Design review: a 65-residue minibinder against a bacterial thioesterase domain-containing protein

The target is a thioesterase domain-containing protein from Bacteria, and the binder is a small helical protein.

Target sequence: MTDVATPPFNALTDNPERRDGLGQLRALMDAGRRPPIGETMDFALVEIERGRAVFEGTPGRRVYNPIGTVHGGYAATLLDSACGCAVHSQLSADQGYTTLELKVAYHRALSDESGPVRAEGRVLTMGRRTAFAEAKLVDAAGRLCASATSTLLVLPLEA

Starting binder sequence: GDELTAEELKAFIKEAGEDDAEILLSLSPETKEAAKANMRILAKQRGLEVPDNPATRLIFKLLEQ

Co-folded model of the target and the binder:
Amino acid sequence: MTDVATPPFNALTDNPERRDGLGQLRALMDAGRRPPIGETMDFALVEIERGRAVFEGTPGRRVYNPIGTVHGGYAATLLDSACGCAVHSQLSADQGYTTLELKVAYHRALSDESGPVRAEGRVLTMGRRTAFAEAKLVDAAGRLCASATSTLLVLPLEA
Amino acid sequence: GDELTAEELKAFIKEAGEDDAEILLSLSPETKEAAKANMRILAKQRGLEVPDNPATRLIFKLLEQ
Repeated sequence: MTDVATPPFNALTDNPERRDGLGQLRALMDAGRRPPIGETMDFALVEIERGRAVFEGTPGRRVYNPIGTVHGGYAATLLDSACGCAVHSQLSADQGYTTLELKVAYHRALSDESGPVRAEGRVLTMGRRTAFAEAKLVDAAGRLCASATSTLLVLPLEA
Repeated sequence: GDELTAEELKAFIKEAGEDDAEILLSLSPETKEAAKANMRILAKQRGLEVPDNPATRLIFKLLEQ
């Protein structure tokens, strides 16, 4: 084994200034960084505020299913990211999170003609140990193409 | 015992509320196992074992039910 990849960016552990979740996500955007999945699928976090996150990407044929439309997994990944980052933006520096469940409904097919799509996530309920979020994905014409709800675990990070 | 005691459940509810307890206890067996696995991975990234933190241990015990 002669090639060892650099560890991917981790907003929770690459946090020397001990920023809260909103600060971590803003720092990622300010640095022009994307979570590794966004590099792979070519999408980025473009708006962040407390309890709200927007991801944007422009799907091409590289993310098609074998029957000629954008794979449902592309939409699901953006929706998952939007839900997760909406919750992340409400966390303290000492909290972590992980997704427990994601439910996606598909309303309109996407293609390489859909243009930039945007997935907007919002926190619905923020508890001490659980959170619920929702997200909607729209195409460049503003049409609703997919939606999601998500349940997340919120947990204390240990020293 | 490894079962969640009434005292432990009361401690969790005092800290996090009854709604959180109900949500975690009602997860499918598969989701509970995945959540525990993810918690171990997150702890390992910080050089820790999940069972030794009291708050995290309570979450684990709820997920083991």

Nothing described here has been made or tested in a laboratory: the structures are computed, and every statement about binding is a prediction.

1. Round 1 tries L42R+I59A on the starting design, which serves as the first template (the best design so far). The L42R+I59A variant is likely to bind the target less avidly than the template. In the template, L42 on helix 3 lies against target L155, and I59 on helix 4 touches target R129, L153 and L155. The model gives no trustworthy placement for the variant, so its new contacts can't be read. A likely reason is that arginine brings charge to a greasy spot while alanine gives up most of isoleucine's bulk. The template stays.

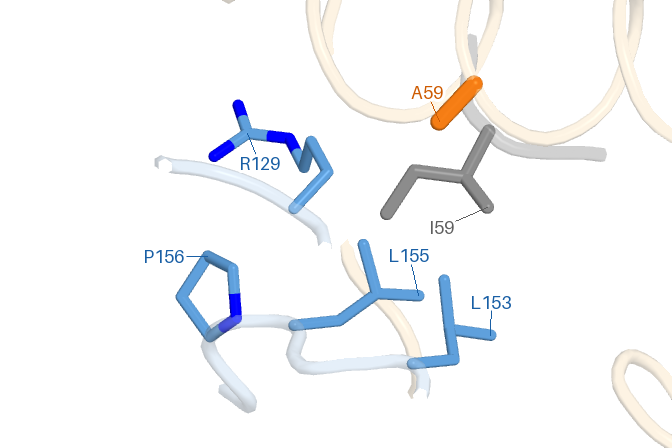
Close-up of I59A, with the old side chain in gray, the new one in orange and target residues R129, L153, L155 and P156 in blue. In every panel, a dashed line is a polar contact in that particular model; the text counts only contacts that most of the models share.

2. Consider D20V+A55F. Relative to the template, the affinity of this binder for the target is predicted to be much lower. D20, on helix 2, uses its side chain to hydrogen-bond the backbone of target R128 and R129, and it also bonds to T130. A55, on helix 4, only grazes target R129 and P156. The variant's pose is too uncertain to interpret. Valine can't replace aspartate's charge or its hydrogen bonds, which probably matters beside two arginines, though the bulky A55F may share the blame. The template is unchanged.

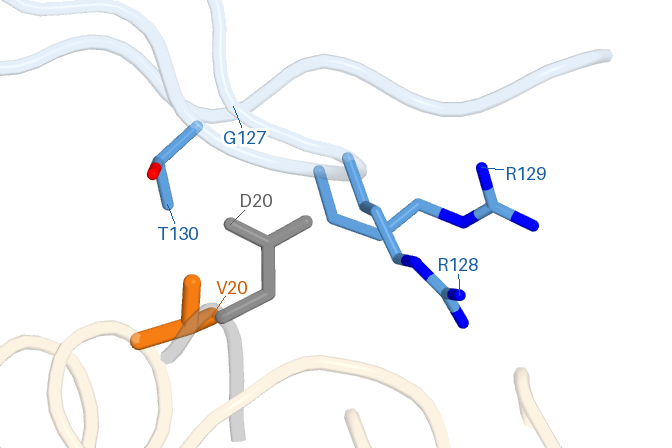
Close-up of D20V beside target residues G127, R128, R129 and T130.

3. If E15Y+D20T is engineered into this binder, the target is expected to find it a looser partner. E15, on helix 1, reaches target R128 through a backbone hydrogen bond, while D20 makes the side-chain bonds described in round 2. Again the model doesn't settle on a dependable arrangement. Threonine can still hydrogen-bond, but both mutations remove a negative charge near target arginines, and that is the likeliest common cost. The pair can't be split into separate effects. The template stays.

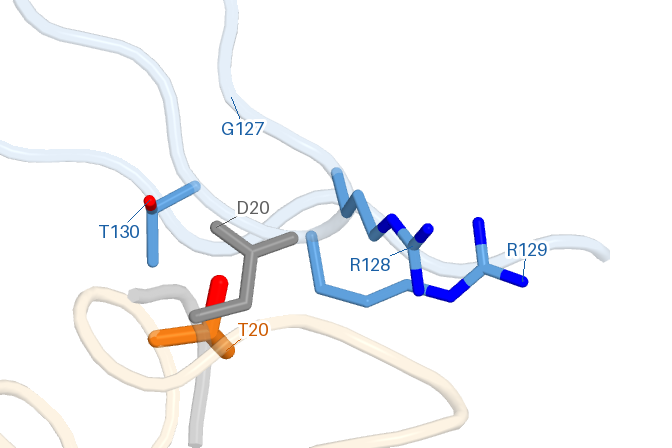
Close-up of D20T beside target residues G127, R128, R129 and T130.

4. Round 4 pairs T31Q+L42I, both on helix 3. The predicted interaction between the target and this variant is essentially unaffected. T31 rests on target L100; Q31 instead hydrogen-bonds that residue's backbone. L42 touches target L155, whereas I42 shifts to L157. Elsewhere, binder A16 gains contact with target R129, and R46 gains a hydrogen bond to the backbone of A93 but comes near the like-charged R18 of the target. N53 loses its contact with target E158. These gains and losses may roughly cancel. With no predicted advantage, the pair isn't carried forward.

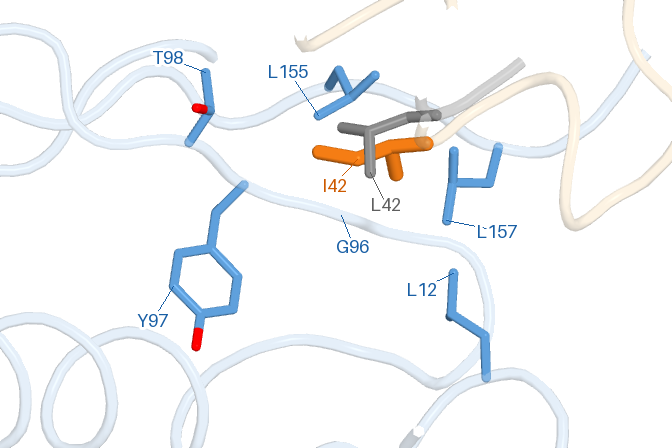
Close-up of L42I beside target residues L12, G96, Y97, T98, L155 and L157.

5. The I23H+L48F variant is likely to bind the target far less avidly than the template. I23, on helix 2, sits against target T130 and F132, and L48, in a loop, lies at the edge of contact with target E158. No reliable pose emerges for the variant. Histidine is more polar than isoleucine, so it is probably a poorer match for F132. L48F keeps a hydrophobic side chain but makes it larger, and its share of the loss is unknown. The template remains as it was.

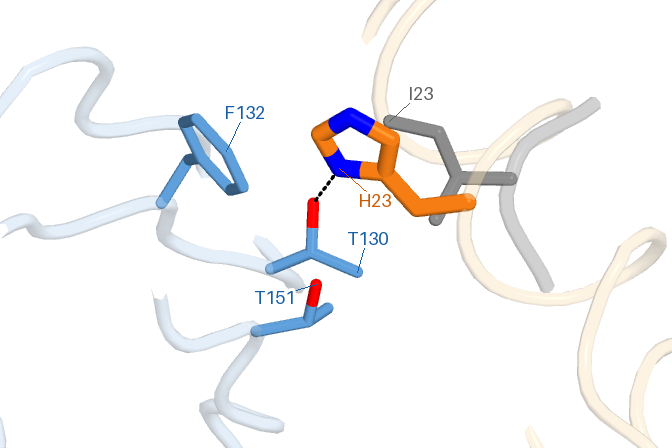
Close-up of I23H beside target residues T130, F132 and T151.

6. Consider E15Y+L48R. Relative to the template, the affinity of this binder for the target is predicted to be lower. E15Y returns from round 3 with a different partner, and the result is again unfavorable. The template's E15 holds target R128 by its backbone, and L48 sits just within reach of target E158. The modelled complex is too unsure to show what replaces these contacts. Losing glutamate's negative charge near R128 is a plausible cost in both rounds, but neither isolates it. The template stays.

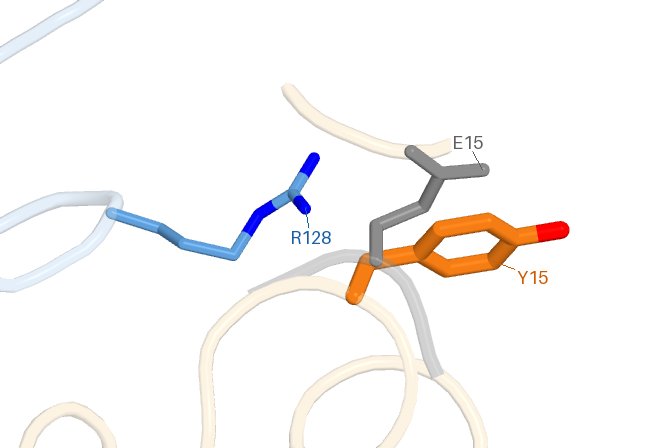
Close-up of E15Y beside target residue R128.

7. If E15D+A43F is engineered into this binder, the target is expected to find it a much tighter partner. D15 keeps the backbone hydrogen bond to target R128 and adds side-chain contact with it, plus salt bridges to R128 and R129. On helix 3, A43 has no lasting contact, while F43 covers target L155 and L157. L42 also gains L157, R46 hydrogen-bonds the backbone of A93, and P51 reaches A159; N53 loses E158. New charge pairing and new hydrophobic contact probably both help, but their shares can't be separated. Both mutations are carried forward in the new template.

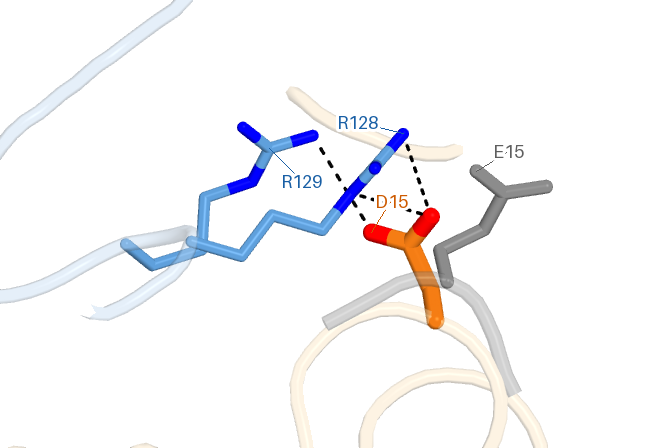
Close-up of E15D beside target residues R128 and R129.

8. Round 8 adds D19E+R40P to the new template. The predicted interaction between the target and this variant suffers badly. Neither D19 on helix 2 nor R40 on helix 3 has a steady target contact, so no lost interface contact at either position accounts for the drop, and the variant's pose can't be trusted. The likelier culprit is R40P, because proline tends to disrupt a helix and helix 3 carries many of the binder's contacts. D19E, by contrast, keeps the charge. The template is retained.

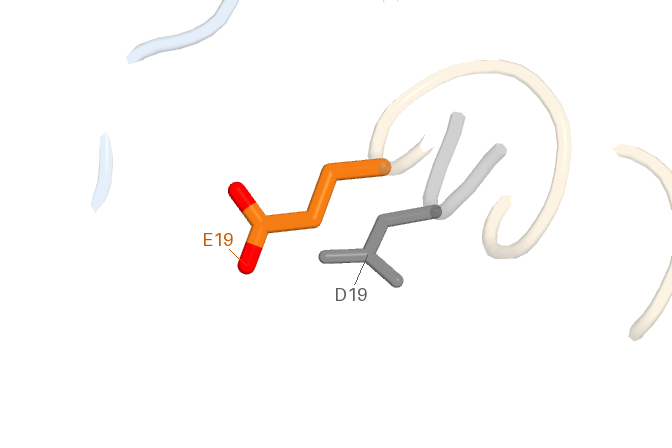
Close-up of D19E, with no target residue near enough to be drawn.

9. The E22R+P51S variant is likely to bind the target more avidly than the template. The contacts explain this only in part. E22, on helix 2, touches nothing on the target, and neither does R22. P51, in a loop, loses its contact with target A159 when it becomes serine. Nearby, however, N53 gains contact with target P156 and a side-chain hydrogen bond to the backbone of E158, while T56 hydrogen-bonds the backbone of P156. Those new polar contacts may outweigh the lost one. Both mutations join the template, with their individual effects unresolved.

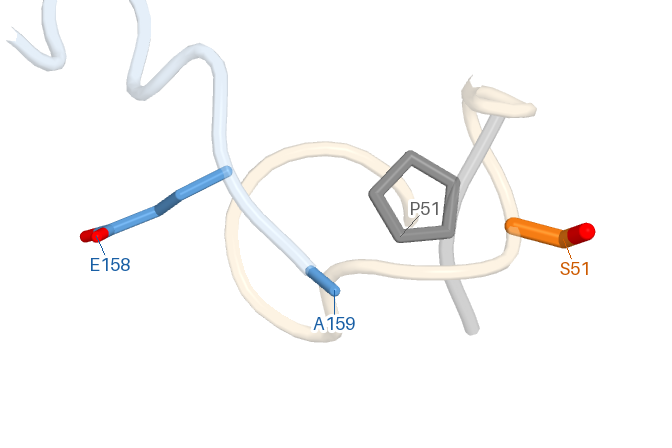
Close-up of P51S beside target residues E158 and A159.

10. Consider F12L+L27M. Relative to the template, the affinity of this binder for the target is predicted to be lower. F12, on helix 1, lies against target R129, and L12 loses that contact. In a loop, M27 keeps leucine's contact with target L100 and adds E101. D20 gains a hydrogen bond to the backbone of T130, but D15 no longer packs against R128 and T56 loses its bond to P156. Leucine lacks phenylalanine's size and aromatic ring, which probably explains the lost R129 contact. The template stays.

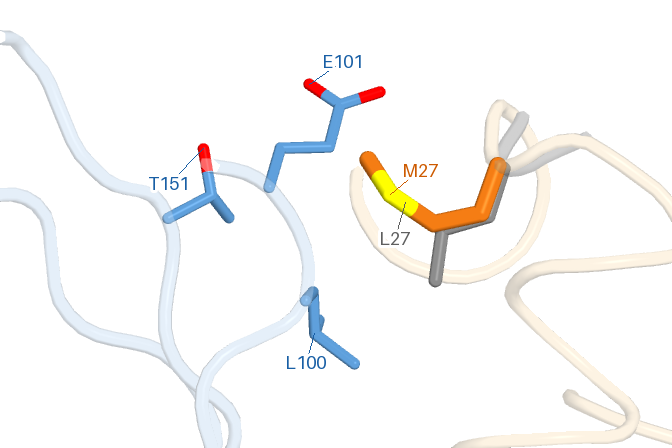
Close-up of L27M beside target residues L100, E101 and T151.

11. If A16R+L24V is engineered into this binder, the target is expected to find it a far looser partner. A16, on helix 1, fits against target R128 and R129. L24, on helix 2, covers T130 and L153. The variant yields no arrangement firm enough to read. Size offers one possible reason: arginine is much larger than the alanine it replaces, and valine is smaller than leucine. Which change costs more is unclear. The template is kept.

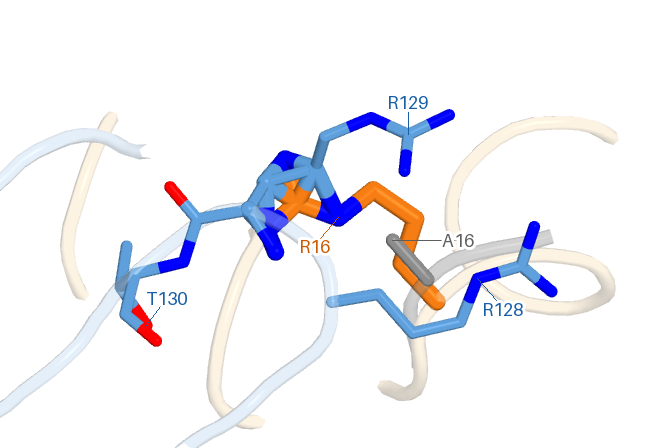
Close-up of A16R beside target residues R128, R129 and T130.

12. Round 12 returns to the same two positions with A16Q+L24H. The predicted interaction between the target and this variant suffers heavily. The template contacts at stake are those of round 11, and once more the new pose is unreliable. Glutamine, though uncharged, is still much bigger than alanine, so the crowding explanation survives at position 16. Histidine is more polar than leucine and probably suits target L153 less well. The two positions have changed together both times, so neither can be blamed alone. The template stands.

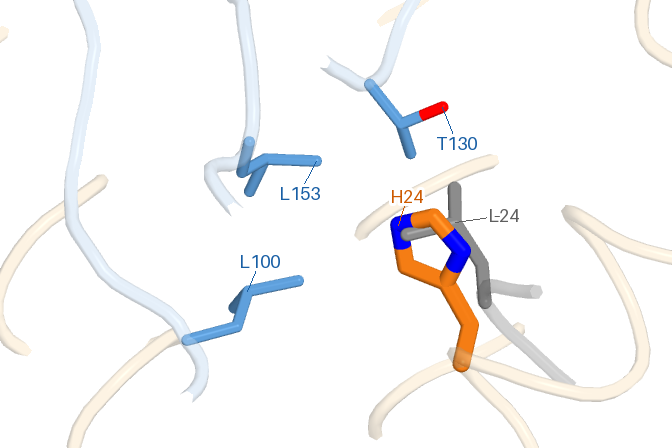
Close-up of L24H beside target residues L100, T130 and L153.

13. The A35M+L48R variant is likely to bind the target far less avidly than the template. A35, on helix 3, only brushes target L100, while L48 now rests against E158. No dependable pose is available for the variant. Methionine's extra bulk at a close-fitting alanine is one possible problem. Arginine's charge might seem suited to E158, yet L48R has now appeared in two unfavorable pairs, without being isolated in either. The template is unchanged.

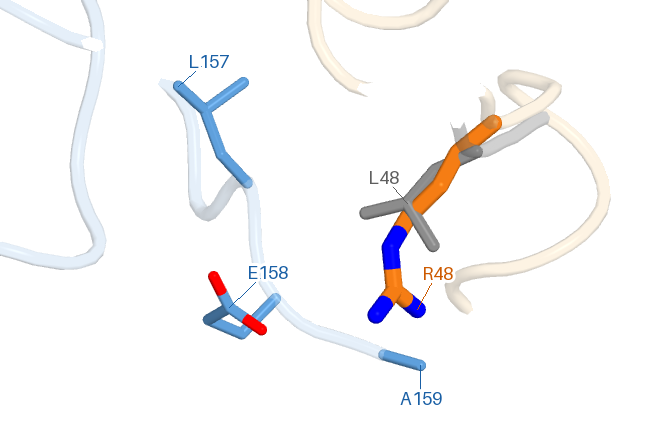
Close-up of L48R beside target residues L157, E158 and A159.

14. Consider R46K+N53Y. Relative to the template, the affinity of this binder for the target is predicted to be lower. R46, on helix 3, hydrogen-bonds the backbone of target A93 and L157, forms a salt bridge with D94 and touches L157. K46 keeps only the L157 contact and comes near the like-charged R18 of the target. In the loop, Y53 trades N53's contacts with P156 and E158 for one with A159. L48 gains L157, but T56 loses its bond to P156. The lost polar contacts are the probable cost. The template stays.

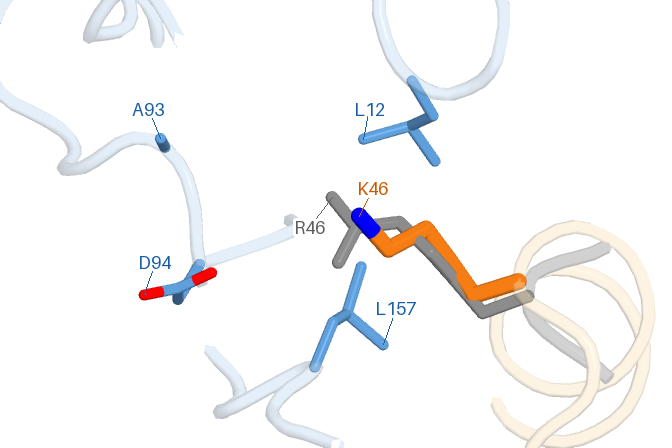
Close-up of R46K beside target residues L12, A93, D94 and L157.

15. If D20L+T56A is engineered into this binder, the target is expected to find it a far looser partner. L20 still touches target R129 and T130 and adds L153, but all of D20's hydrogen bonds disappear. On helix 4, A56 loses the side-chain bond to the backbone of P156. F12 also loses R129, and I23 and L24 both lose T130. Leucine offers more hydrophobic surface but no charge for the arginines, a plausible reason for the drop. The template is retained.

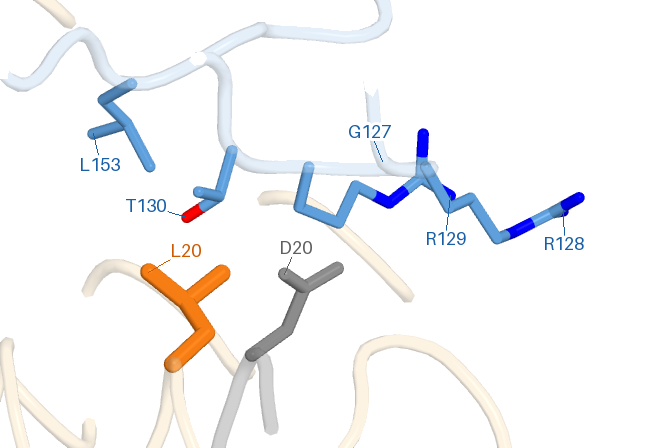
Close-up of D20L beside target residues G127, R128, R129, T130 and L153.

16. Round 16 combines G1S+T56A. The predicted interaction between the target and this variant benefits. Residue 1, at the loose start of the chain, touches nothing before or after. A56 again gives up the hydrogen bond to P156, but N53 now bonds that residue's backbone, which may compensate. L48 gains L157 and A159, while F43 loses L155 and N53 no longer packs against P156. T56A is present here and in round 15, so D20L is the likelier source of that earlier loss. Both new mutations enter the template.

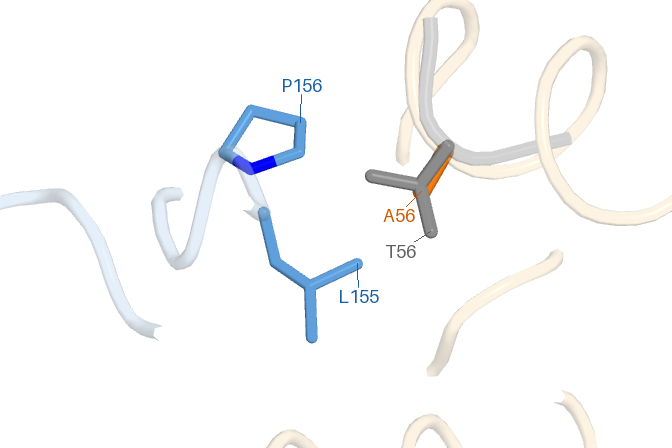
Close-up of T56A beside target residues L155 and P156.

17. The N38H+L42V variant is likely to bind the target less avidly than the template. Locally, little seems wrong: H38 keeps N38's hydrogen bond and contact with target T98, and V42 touches both L155 and L157 where L42 touches only L157. T31 gains contact and a hydrogen bond with E101, and A55 reaches P156. Against that, L24 loses L153, L27 loses L100, and R46 loses its bond to the backbone of L157. Those distant losses may outweigh the gains, but the contacts don't show why they occur. The template stays.

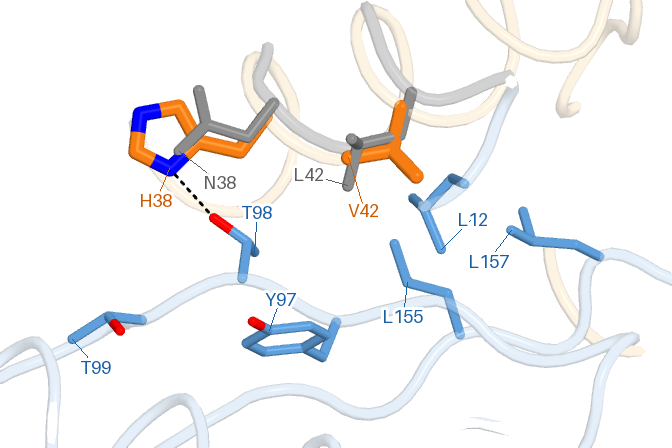
Close-up of L42V and N38H beside target residues L12, Y97, T98, T99, L155 and L157.

The best design overall is therefore the round 16 variant, which carries G1S, E15D, E22R, A43F, P51S and T56A. It is predicted to bind far more avidly than the starting design.

Final binder sequence: SDELTAEELKAFIKDAGEDDARILLSLSPETKEAAKANMRILFKQRGLEVSDNPAARLIFKLLEQ

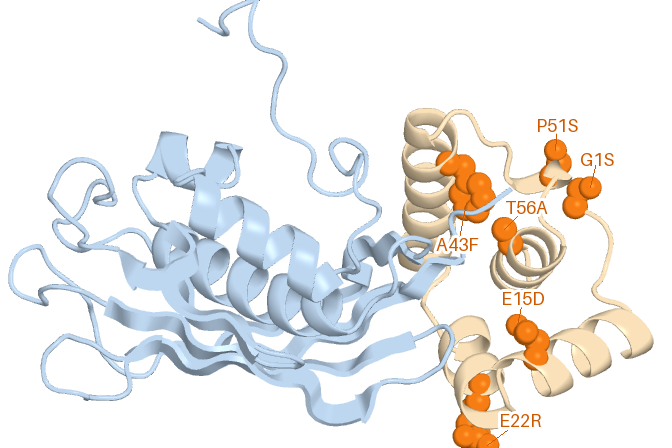
The whole final complex, with the target in pale blue, the binder in pale orange and the side chains that differ from the start as orange spheres.

What the predictions favor against this target is a binder that meets its different surfaces with different chemistry. Around target R128 and R129, they favor acidic side chains at positions 15 and 20. D15 belongs to the most helpful pair, while valine, threonine and leucine at position 20 all appear in weaker variants. F12 adds an aromatic contact with R129, and A16 is best left small.

Along T130, F132, L153, L155 and L157, the target wants hydrophobic side chains: I23, L24, M39, L42 and F43. Position 42 tolerates isoleucine in one neutral pair, but arginine and valine there both come with losses. At the far edge, R46 appears better than lysine because it can pair with D94 and hydrogen-bond nearby backbone. N53 supplies further polar contacts, and L48 is safer left as leucine.

The things to avoid are uncharged replacements for D20, polar ones for I23 or L24, large side chains at A16, and proline within helix 3. Extra bulk at A35 or A55 is also suspect. Most of these warnings come from paired mutations, so they are leads rather than rules. Two cautions remain: the T56 hydrogen bond looks dispensable, and the benefit of the pair containing E22R isn't explained by any contact from residue 22 itself.